User: Burying a charge costs it its water, while covering a greasy patch takes a close fit. How can a nanobody manage both on a surface that mixes the two? The target is Arabidopsis thaliana mitochondrial branched-chain-amino-acid aminotransferase 1 (BCAT1).

Target: KIWGFRMHGTKAAASVVEEHVSGAEREDEEYADVDWDNLGFSLVRTDFMFATKSCRDGNFEQGYLSRYGNIELNPAAGILNYGQGLIEGMKAYRGEDGRVLLFRPELNAMRMKIGAERMCMHSPSVHQFIEGVKQTVLANRRWVPPPGKGSLYLRPLLFGSGASLGVAAASEYTFLVFGSPVQNYFKEGTAALNLYVEEVIPRAYLGGTGGVKAISNYGPVLEVMRRAKSRGFSDVLYLDADTGKNIEEVSAANIFLVKGNTIVTPATSGTILGGITRKSIIEIALDLGYKVEERSVPVEELKEAEEVFCTGTAAGVASVGSITFKNTRTEYKVGDGIVTQQLRSILVGIQTGSIQDTKDWVLQIA

Starting nanobody: EVQLLESGGGEVQPGGSLRLSCAASGFTFSYYDISWYRQAPGKQREWVSTIYSGGYTNYAESVKGRFTISRDNAKNTLYLQMSSLRAEDTAVYYCAKWGEYLGFDYWGQGTLVTVKP

Structure prediction before any mutation:
Amino acid sequence: KIWGFRMHGTKAAASVVEEHVSGAEREDEEYADVDWDNLGFSLVRTDFMFATKSCRDGNFEQGYLSRYGNIELNPAAGILNYGQGLIEGMKAYRGEDGRVLLFRPELNAMRMKIGAERMCMHSPSVHQFIEGVKQTVLANRRWVPPPGKGSLYLRPLLFGSGASLGVAAASEYTFLVFGSPVQNYFKEGTAALNLYVEEVIPRAYLGGTGGVKAISNYGPVLEVMRRAKSRGFSDVLYLDADTGKNIEEVSAANIFLVKGNTIVTPATSGTILGGITRKSIIEIALDLGYKVEERSVPVEELKEAEEVFCTGTAAGVASVGSITFKNTRTEYKVGDGIVTQQLRSILVGIQTGSIQDTKDWVLQIA
Amino acid sequence: EVQLLESGGGEVQPGGSLRLSCAASGFTFSYYDISWYRQAPGKQREWVSTIYSGGYTNYAESVKGRFTISRDNAKNTLYLQMSSLRAEDTAVYYCAKWGEYLGFDYWGQGTLVTVKP
Repeated sequence: KIWGFRMHGTKAAASVVEEHVSGAEREDEEYADVDWDNLGFSLVRTDFMFATKSCRDGNFEQGYLSRYGNIELNPAAGILNYGQGLIEGMKAYRGEDGRVLLFRPELNAMRMKIGAERMCMHSPSVHQFIEGVKQTVLANRRWVPPPGKGSLYLRPLLFGSGASLGVAAASEYTFLVFGSPVQNYFKEGTAALNLYVEEVIPRAYLGGTGGVKAISNYGPVLEVMRRAKSRGFSDVLYLDADTGKNIEEVSAANIFLVKGNTIVTPATSGTILGGITRKSIIEIALDLGYKVEERSVPVEELKEAEEVFCTGTAAGVASVGSITFKNTRTEYKVGDGIVTQQLRSILVGIQTGSIQDTKDWVLQIA
Repeated sequence: EVQLLESGGGEVQPGGSLRLSCAASGFTFSYYDISWYRQAPGKQREWVSTIYSGGYTNYAESVKGRFTISRDNAKNTLYLQMSSLRAEDTAVYYCAKWGEYLGFDYWGQGTLVTVKP
């Protein structure tokens, strides 16, 4: 008789066992005691996080708020042993009129659901995802920066918390949402990025997980990024694994080229994350009368571009000042009066409520 | 499972009009960008038009001003209104759902449009 695995006597792989907070503590301050003028993209612990877990049938419980704190995991949790986990990234904005706004949160919810299918995970419904995010923002309302001083970055997080020694899908899943006030994703702040083209190590390949926001995608980029940064670059620009000839994306952002009245971005055909900012910028550009091409983009085309920019929830719309490929440095237009700035201004205006939202992209939560 | 079913093809004289439909099922239609493609005999499949989930539209230069893409999210249906048809528009027309992360294209079986000279 083999010493049996004790499935019933084992603690849950992840638990958030925290005191529930009365409403009085959350109501007393309009703003937390933060130096809003020196905010970067480093973790600032907020008051609360949202947590829920899957039931026996794969459905998620209603969930609850707890104080921000550590989580407890079984050593055999699927996330720890097999990397079964997904992240999302989204922001809450405070408008000049005092509203608190989310931008296209249903797209984040659906992206997590689709990623969960790829990773053989149960996921919260779109409604549960959005409700968890709303509760997190409302409970942390004092941590949403004043207008013009940044945003509350939100990290929905889904992972296999059930214990298993075999390579198998976890028996239990945990969904968490936490936030941190942020401003500058890159150390360059609002200055232009300088990218290095990585020719040897691809970010993704067909059949892998590069098209979903899997946690396991991000460990492998660390060495490549470290090497580029040690040489003074902001990040790397990856090429496709199949040919090594077409640009794909940077480590955590999509890329666009501006060529006159045409805006070009690599197509999302399974190896490029379908960015929500990318999607939104395409739609804004079309409304403004630009031609938009979503296609394979040969790396040599970088020399033909007038402007280059990156998009992501964390980075927003970030200008690229230069790209270095095979020891050749190409420089791009930056600053005011360029297409990149026009697109950035419109996107931010919609997100913060200063530009009318004619497409029902903004969800007001306060 | 994702299913796309085109209809509305047929024969038409030059300068005529047709309206193609694509009935979709097996996914949350309103969240996805949906496209029309076409393939003429002996040629590669070419992009015709895309309607984005946010409501914006984009067209290939060869059809701009003559074709109109639209969607009805309540009926899970994509449309292509074709007018001022030309002989070079003769092709099998496909609707396609592009998955941003799956690496798969989902295609219908196609509907034939023939513009007689």

Advisor: Every structure and outcome here is computed, and none is measured. Numbering runs sequentially along each chain, without an antibody scheme. The starting nanobody, our first working design, has no reliable pose.

User: The first round is G99Y+Y101S, in the binder's CDR3 loop. Is it expected to increase affinity?

Advisor: No change is expected. Neither version finds a convincing place on the target.

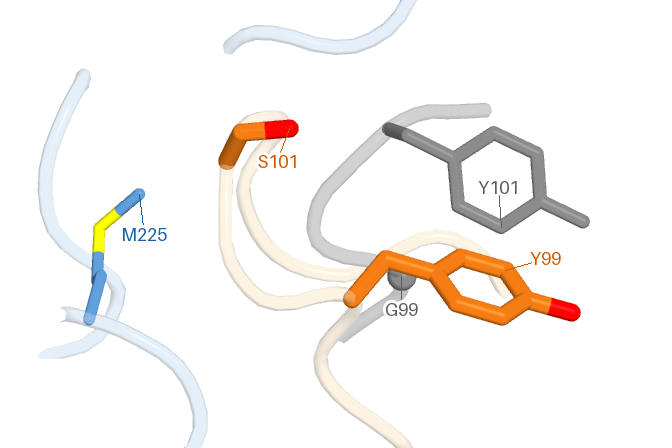
G99Y+Y101S near target Met225, with the old binder overlaid on the new pose, old side chains gray, new ones orange and target residues blue. The close-ups each come from a single predicted structure, whose polar contacts are dashed; the discussion ignores those that don't recur across predictions.

User: Imagine only Y31R, in CDR1. How would affinity compare?

Advisor: Predicted affinity is comparably poor, and the pose stays uncertain.

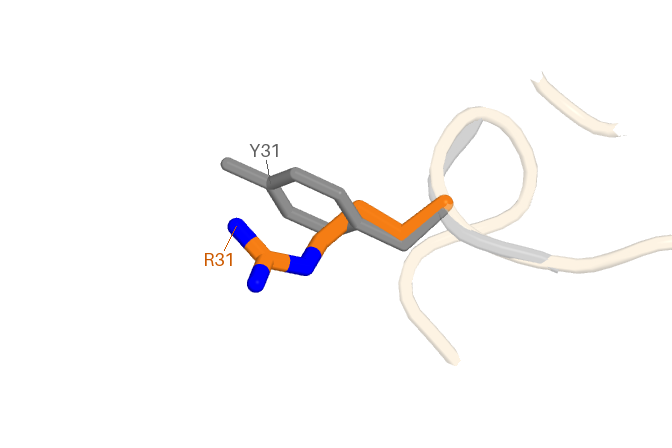
Y31R, with no target residue near enough to draw.

User: True or false: Y56S+E100D+Y101S+L102W, spanning CDR2 and CDR3, strengthens binding.

Advisor: False; modelled binding is essentially unchanged, with no trustworthy contacts to interpret.

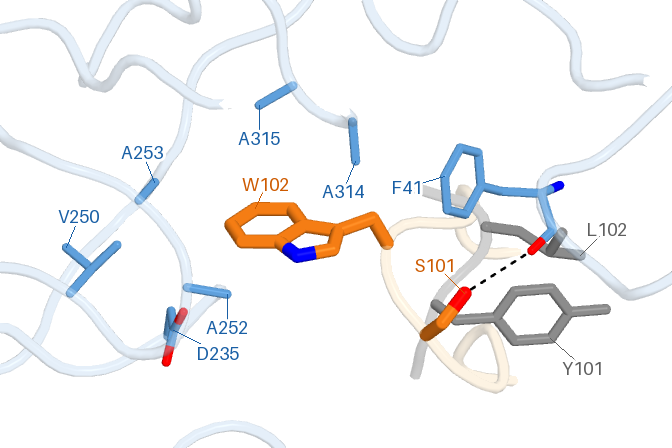
L102W+Y101S near target Phe41, Asp235 and Val250.

User: Briefly, how does G99Y+G103S in CDR3 change binding?

Advisor: It leaves predicted binding as poor as before. The start remains the working design.

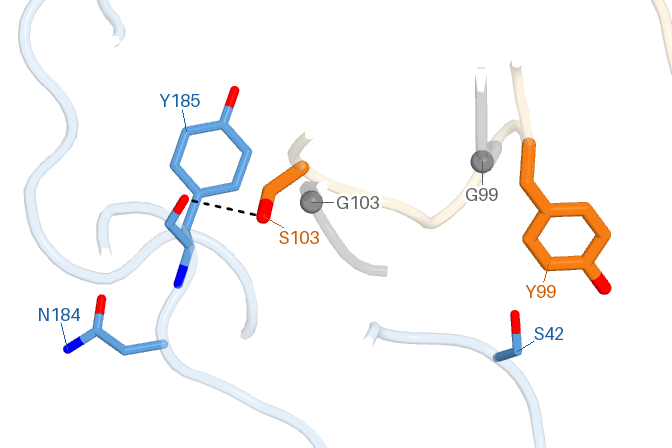
G103S+G99Y near target Ser42, Asn184 and Tyr185.

User: What is the impact of Y56T+G99Y+Y101S+L102W?

Advisor: Predicted binding strength increases greatly, and this becomes the working design. In CDR2, Thr56 hydrogen-bonds to target Glu283, Asp287 and Lys359 and rests against Leu286. In CDR3, Ser101 only grazes the target, while Tyr99 and Trp102 make no lasting contact.

A small hydroxyl side chain plausibly suits that charged cluster. Yet serine there does not rescue round three, so the combination may matter.

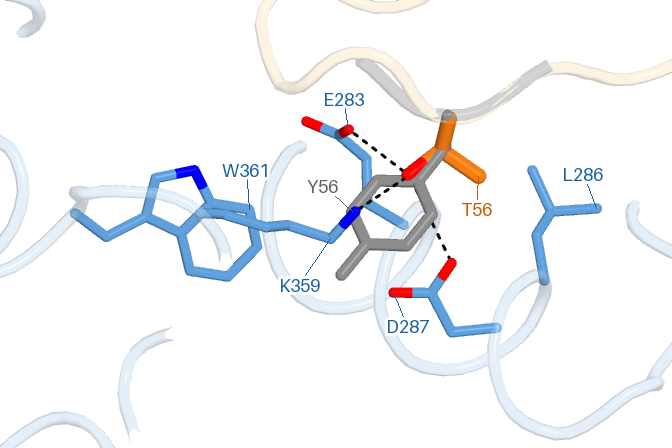
Y56T among target Glu283, Leu286, Asp287 and Lys359.

User: Besides those Thr56 bonds, the binder's Gly54 backbone bonds to target Glu283, while its Glu100 and Phe104 are unengaged. Should G54K+T56Y+E100L+F104I increase affinity?

Advisor: No; a large decrease is expected, so the working design stays. No dependable pose remains. Bulk at binder positions 54 and 56 may keep CDR2 off the target helix, though neither change is tested alone.

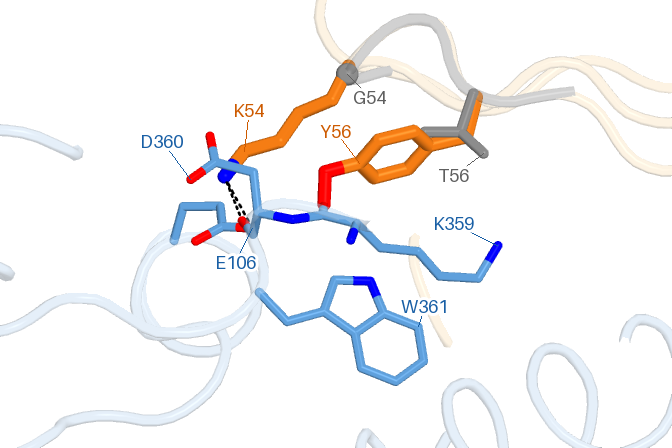
T56Y+G54K near target Glu106, Lys359, Asp360 and Trp361.

User: Imagine Y31N+S53D+T56Q+N58V+K97L. Binder Tyr31 lies against target Leu107 and Met110, Ser53 bonds to target Arg104, and Asn58 meets target Leu286 and the Val292 backbone. Binder Thr56 holds its cluster, and Lys97 has no steady partner. How would affinity compare?

Advisor: It is predicted to be far lower, and the changes are dropped. The pose is again unreliable, probably because so many contacts are disturbed together.

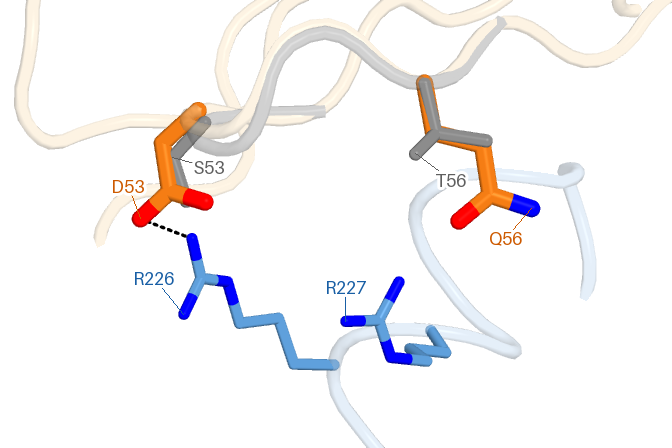
T56Q+S53D near target Arg226 and Arg227.

User: K97A+W98G+E100D+G103R+Y106H replaces CDR3 residues that have no stable hold on the target. True or false: it strengthens binding.

Advisor: True, computed binding improves greatly, giving a new working design. The pose shifts: Asp100 settles against target Thr268, and Arg103 brushes target Ile114. Among unchanged binder residues, Tyr31 reaches target Val126, the Gly54 backbone bonds to target Lys359, and Tyr99 bonds to the target's Leu107 backbone. Trimming the loop's base may let these residues seat better, but no single change can take the credit.

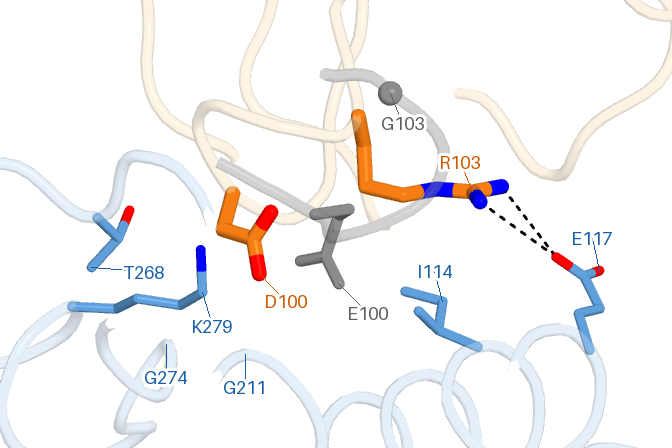
E100D+G103R near target Ile114, Thr268 and Lys279.

User: Besides that bond, binder Tyr99 nestles among target Leu107, Met110, Arg111, Ile114 and Lys279, its backbone bonding to that lysine. What does Y99D do?

Advisor: It slightly erodes predicted binding, so tyrosine stays. Asp99 forms a salt bridge with target Lys279, but binder Asp33 loses its own bridge to that lysine and sits near the like charge of target Glu283. Trading one bridge for another apparently fails to repay the ring's lost packing.

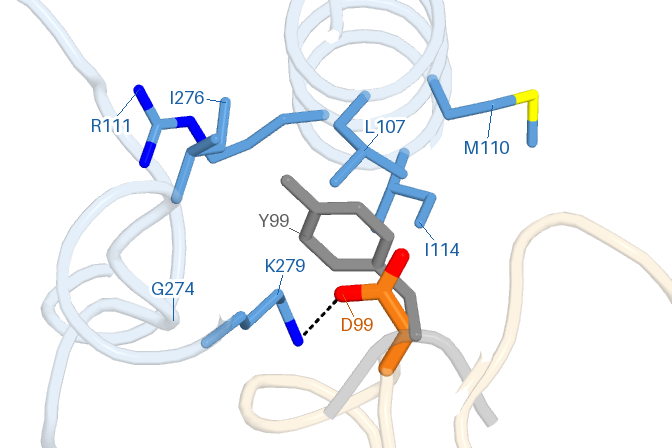
Y99D among target Leu107, Met110, Ile114 and Lys279.

User: Y99L+D100H replaces that same ring and the aspartate lying against target Thr268. What is its impact?

Advisor: Modelled binding strength is about the same, and the working design stands. Leu99 touches target Ile114, and His100 makes only glancing contact. Binder Tyr31 and Tyr32 lose some packing, while Ser101 gains target Thr268 and Gly270, and Trp102 gains target Arg118. These gains may offset the losses.

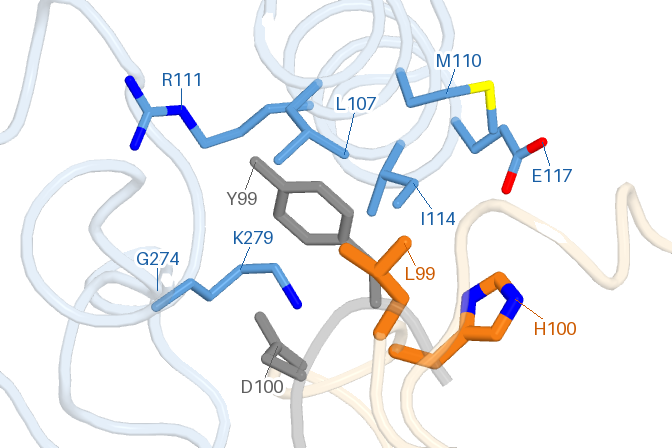
Y99L+D100H near target Met110, Ile114 and Glu117.

User: Binder Thr28 is unengaged, while Thr56 keeps its bonds and presses against target Glu283, Leu286 and Asp287. Is T28D+T56S expected to increase affinity?

Advisor: Yes, an increase is expected, and both carry forward. Ser56 retains the hydrogen bonds but no longer packs against target Asp287, and Asp28 skims target Met110. Shedding a methyl group may ease the fit, though the contacts do not clearly explain the gain.

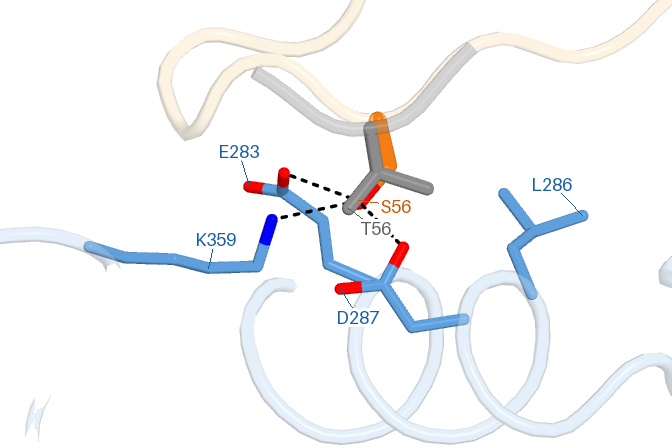
T56S beside target Glu283, Leu286, Asp287 and Lys359.

User: Binder Tyr99 still occupies its patch, Asp100 touches target Thr268 and pairs with target Lys279, and Ser101 is free. How would Y99I+D100H+S101Q compare?

Advisor: Predicted affinity is roughly unchanged, so these are set aside. Ile99 hardly reaches target Ile114, but His100 leans on it and bonds to target Glu117. Gln101 meets target Arg111 and bonds to the target backbone at Gly270 and Gly274. Again, neighbors seem to compensate for the missing ring.

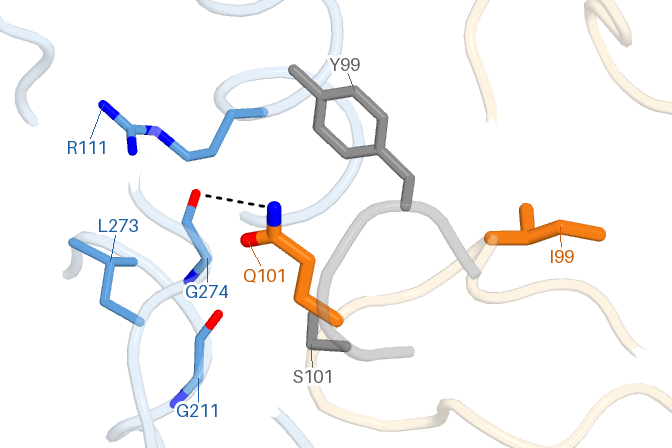
Y99I+S101Q near target Arg111, Leu273 and Gly274.

User: D28T+D100N+R103Q replaces the aspartate skimming target Met110, the one paired with target Lys279, and an arginine now without a steady partner. True or false: it strengthens binding.

Advisor: True, predicted binding improves slightly, and the working design takes all three. Asn100 keeps target Thr268 without the salt bridge, Gln103 grazes target Thr268 and Gly270, and Thr28 is unengaged. The bridge looks dispensable, but the contacts leave the gain unexplained.

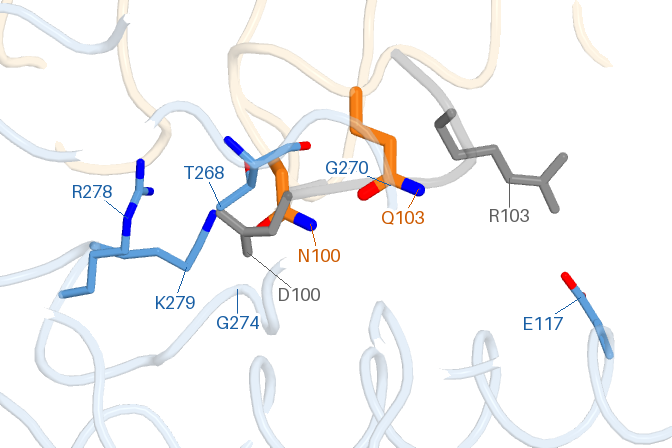
D100N+R103Q near target Thr268, Gly270 and Lys279.

User: Binder Asn100 rests on target Thr268, Ser101 now bonds to target Glu294, and Phe104 has no regular contact. How does N100D+S101R+F104V change binding?

Advisor: It boosts predicted binding and is kept. Asp100 hydrogen-bonds to target Thr268, Arg101 only brushes target Glu294, and Val104 stays unengaged. Binder Tyr99 moves its hydrogen bond from the target's Leu107 backbone to that of Gly274. The loop may be better seated, though the changes cannot be separated.

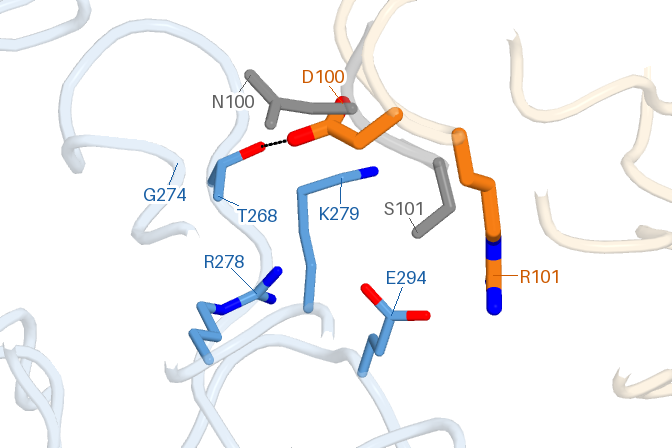
N100D+S101R near target Thr268, Arg278 and Glu294.

User: Which design is best overall?

Advisor: This latest one, predicted to bind far better than the start, with a confidently modelled interface. It carries Y56S+K97A+W98G+G99Y+E100D+Y101R+L102W+G103Q+F104V+Y106H.

Final design: EVQLLESGGGEVQPGGSLRLSCAASGFTFSYYDISWYRQAPGKQREWVSTIYSGGSTNYAESVKGRFTISRDNAKNTLYLQMSSLRAEDTAVYYCAAGYDRWQVDHWGQGTLVTVKP

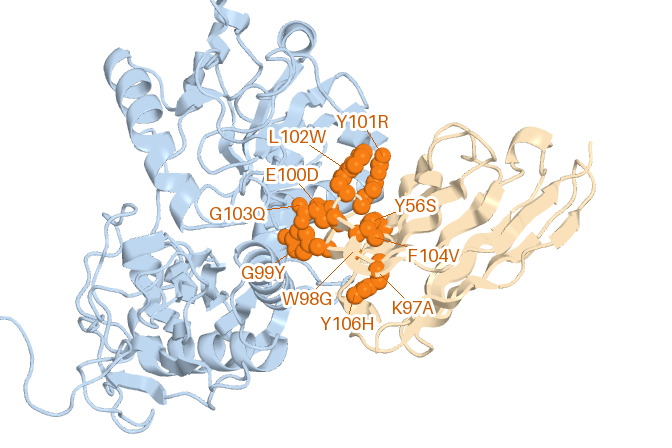
The final complex, with the target pale blue, the binder pale orange and side chains that differ from the start as orange spheres.

User: What does this target want from a binder?

Advisor: The predictions favor a compact CDR2 turn. Binder Gly54, Gly55 and Ser56 offer backbone bonds to target Glu283, and the small hydroxyl at 56 also reaches target Asp287 and Lys359. Around them, binder Tyr52 and Asn58 cover target Leu286, and Ser53 bonds to target Arg104.

Aromatic rings supply much of the packing: binder Tyr31, Tyr32 and Tyr99 gather around target Met110, and Trp102 lies against target Ala267 and Glu294. Leucine or isoleucine at 99 only breaks even, alongside neighboring changes. Binder Asp33 pairs with target Lys279, and a short polar residue at 100 meets target Thr268. Small residues at binder positions 97 and 98 may help indirectly.

The predictions mildly disfavor aspartate at binder position 99. They weigh heavily against combinations that enlarge positions 54 and 56 or replace several CDR1 and CDR2 contact residues at once.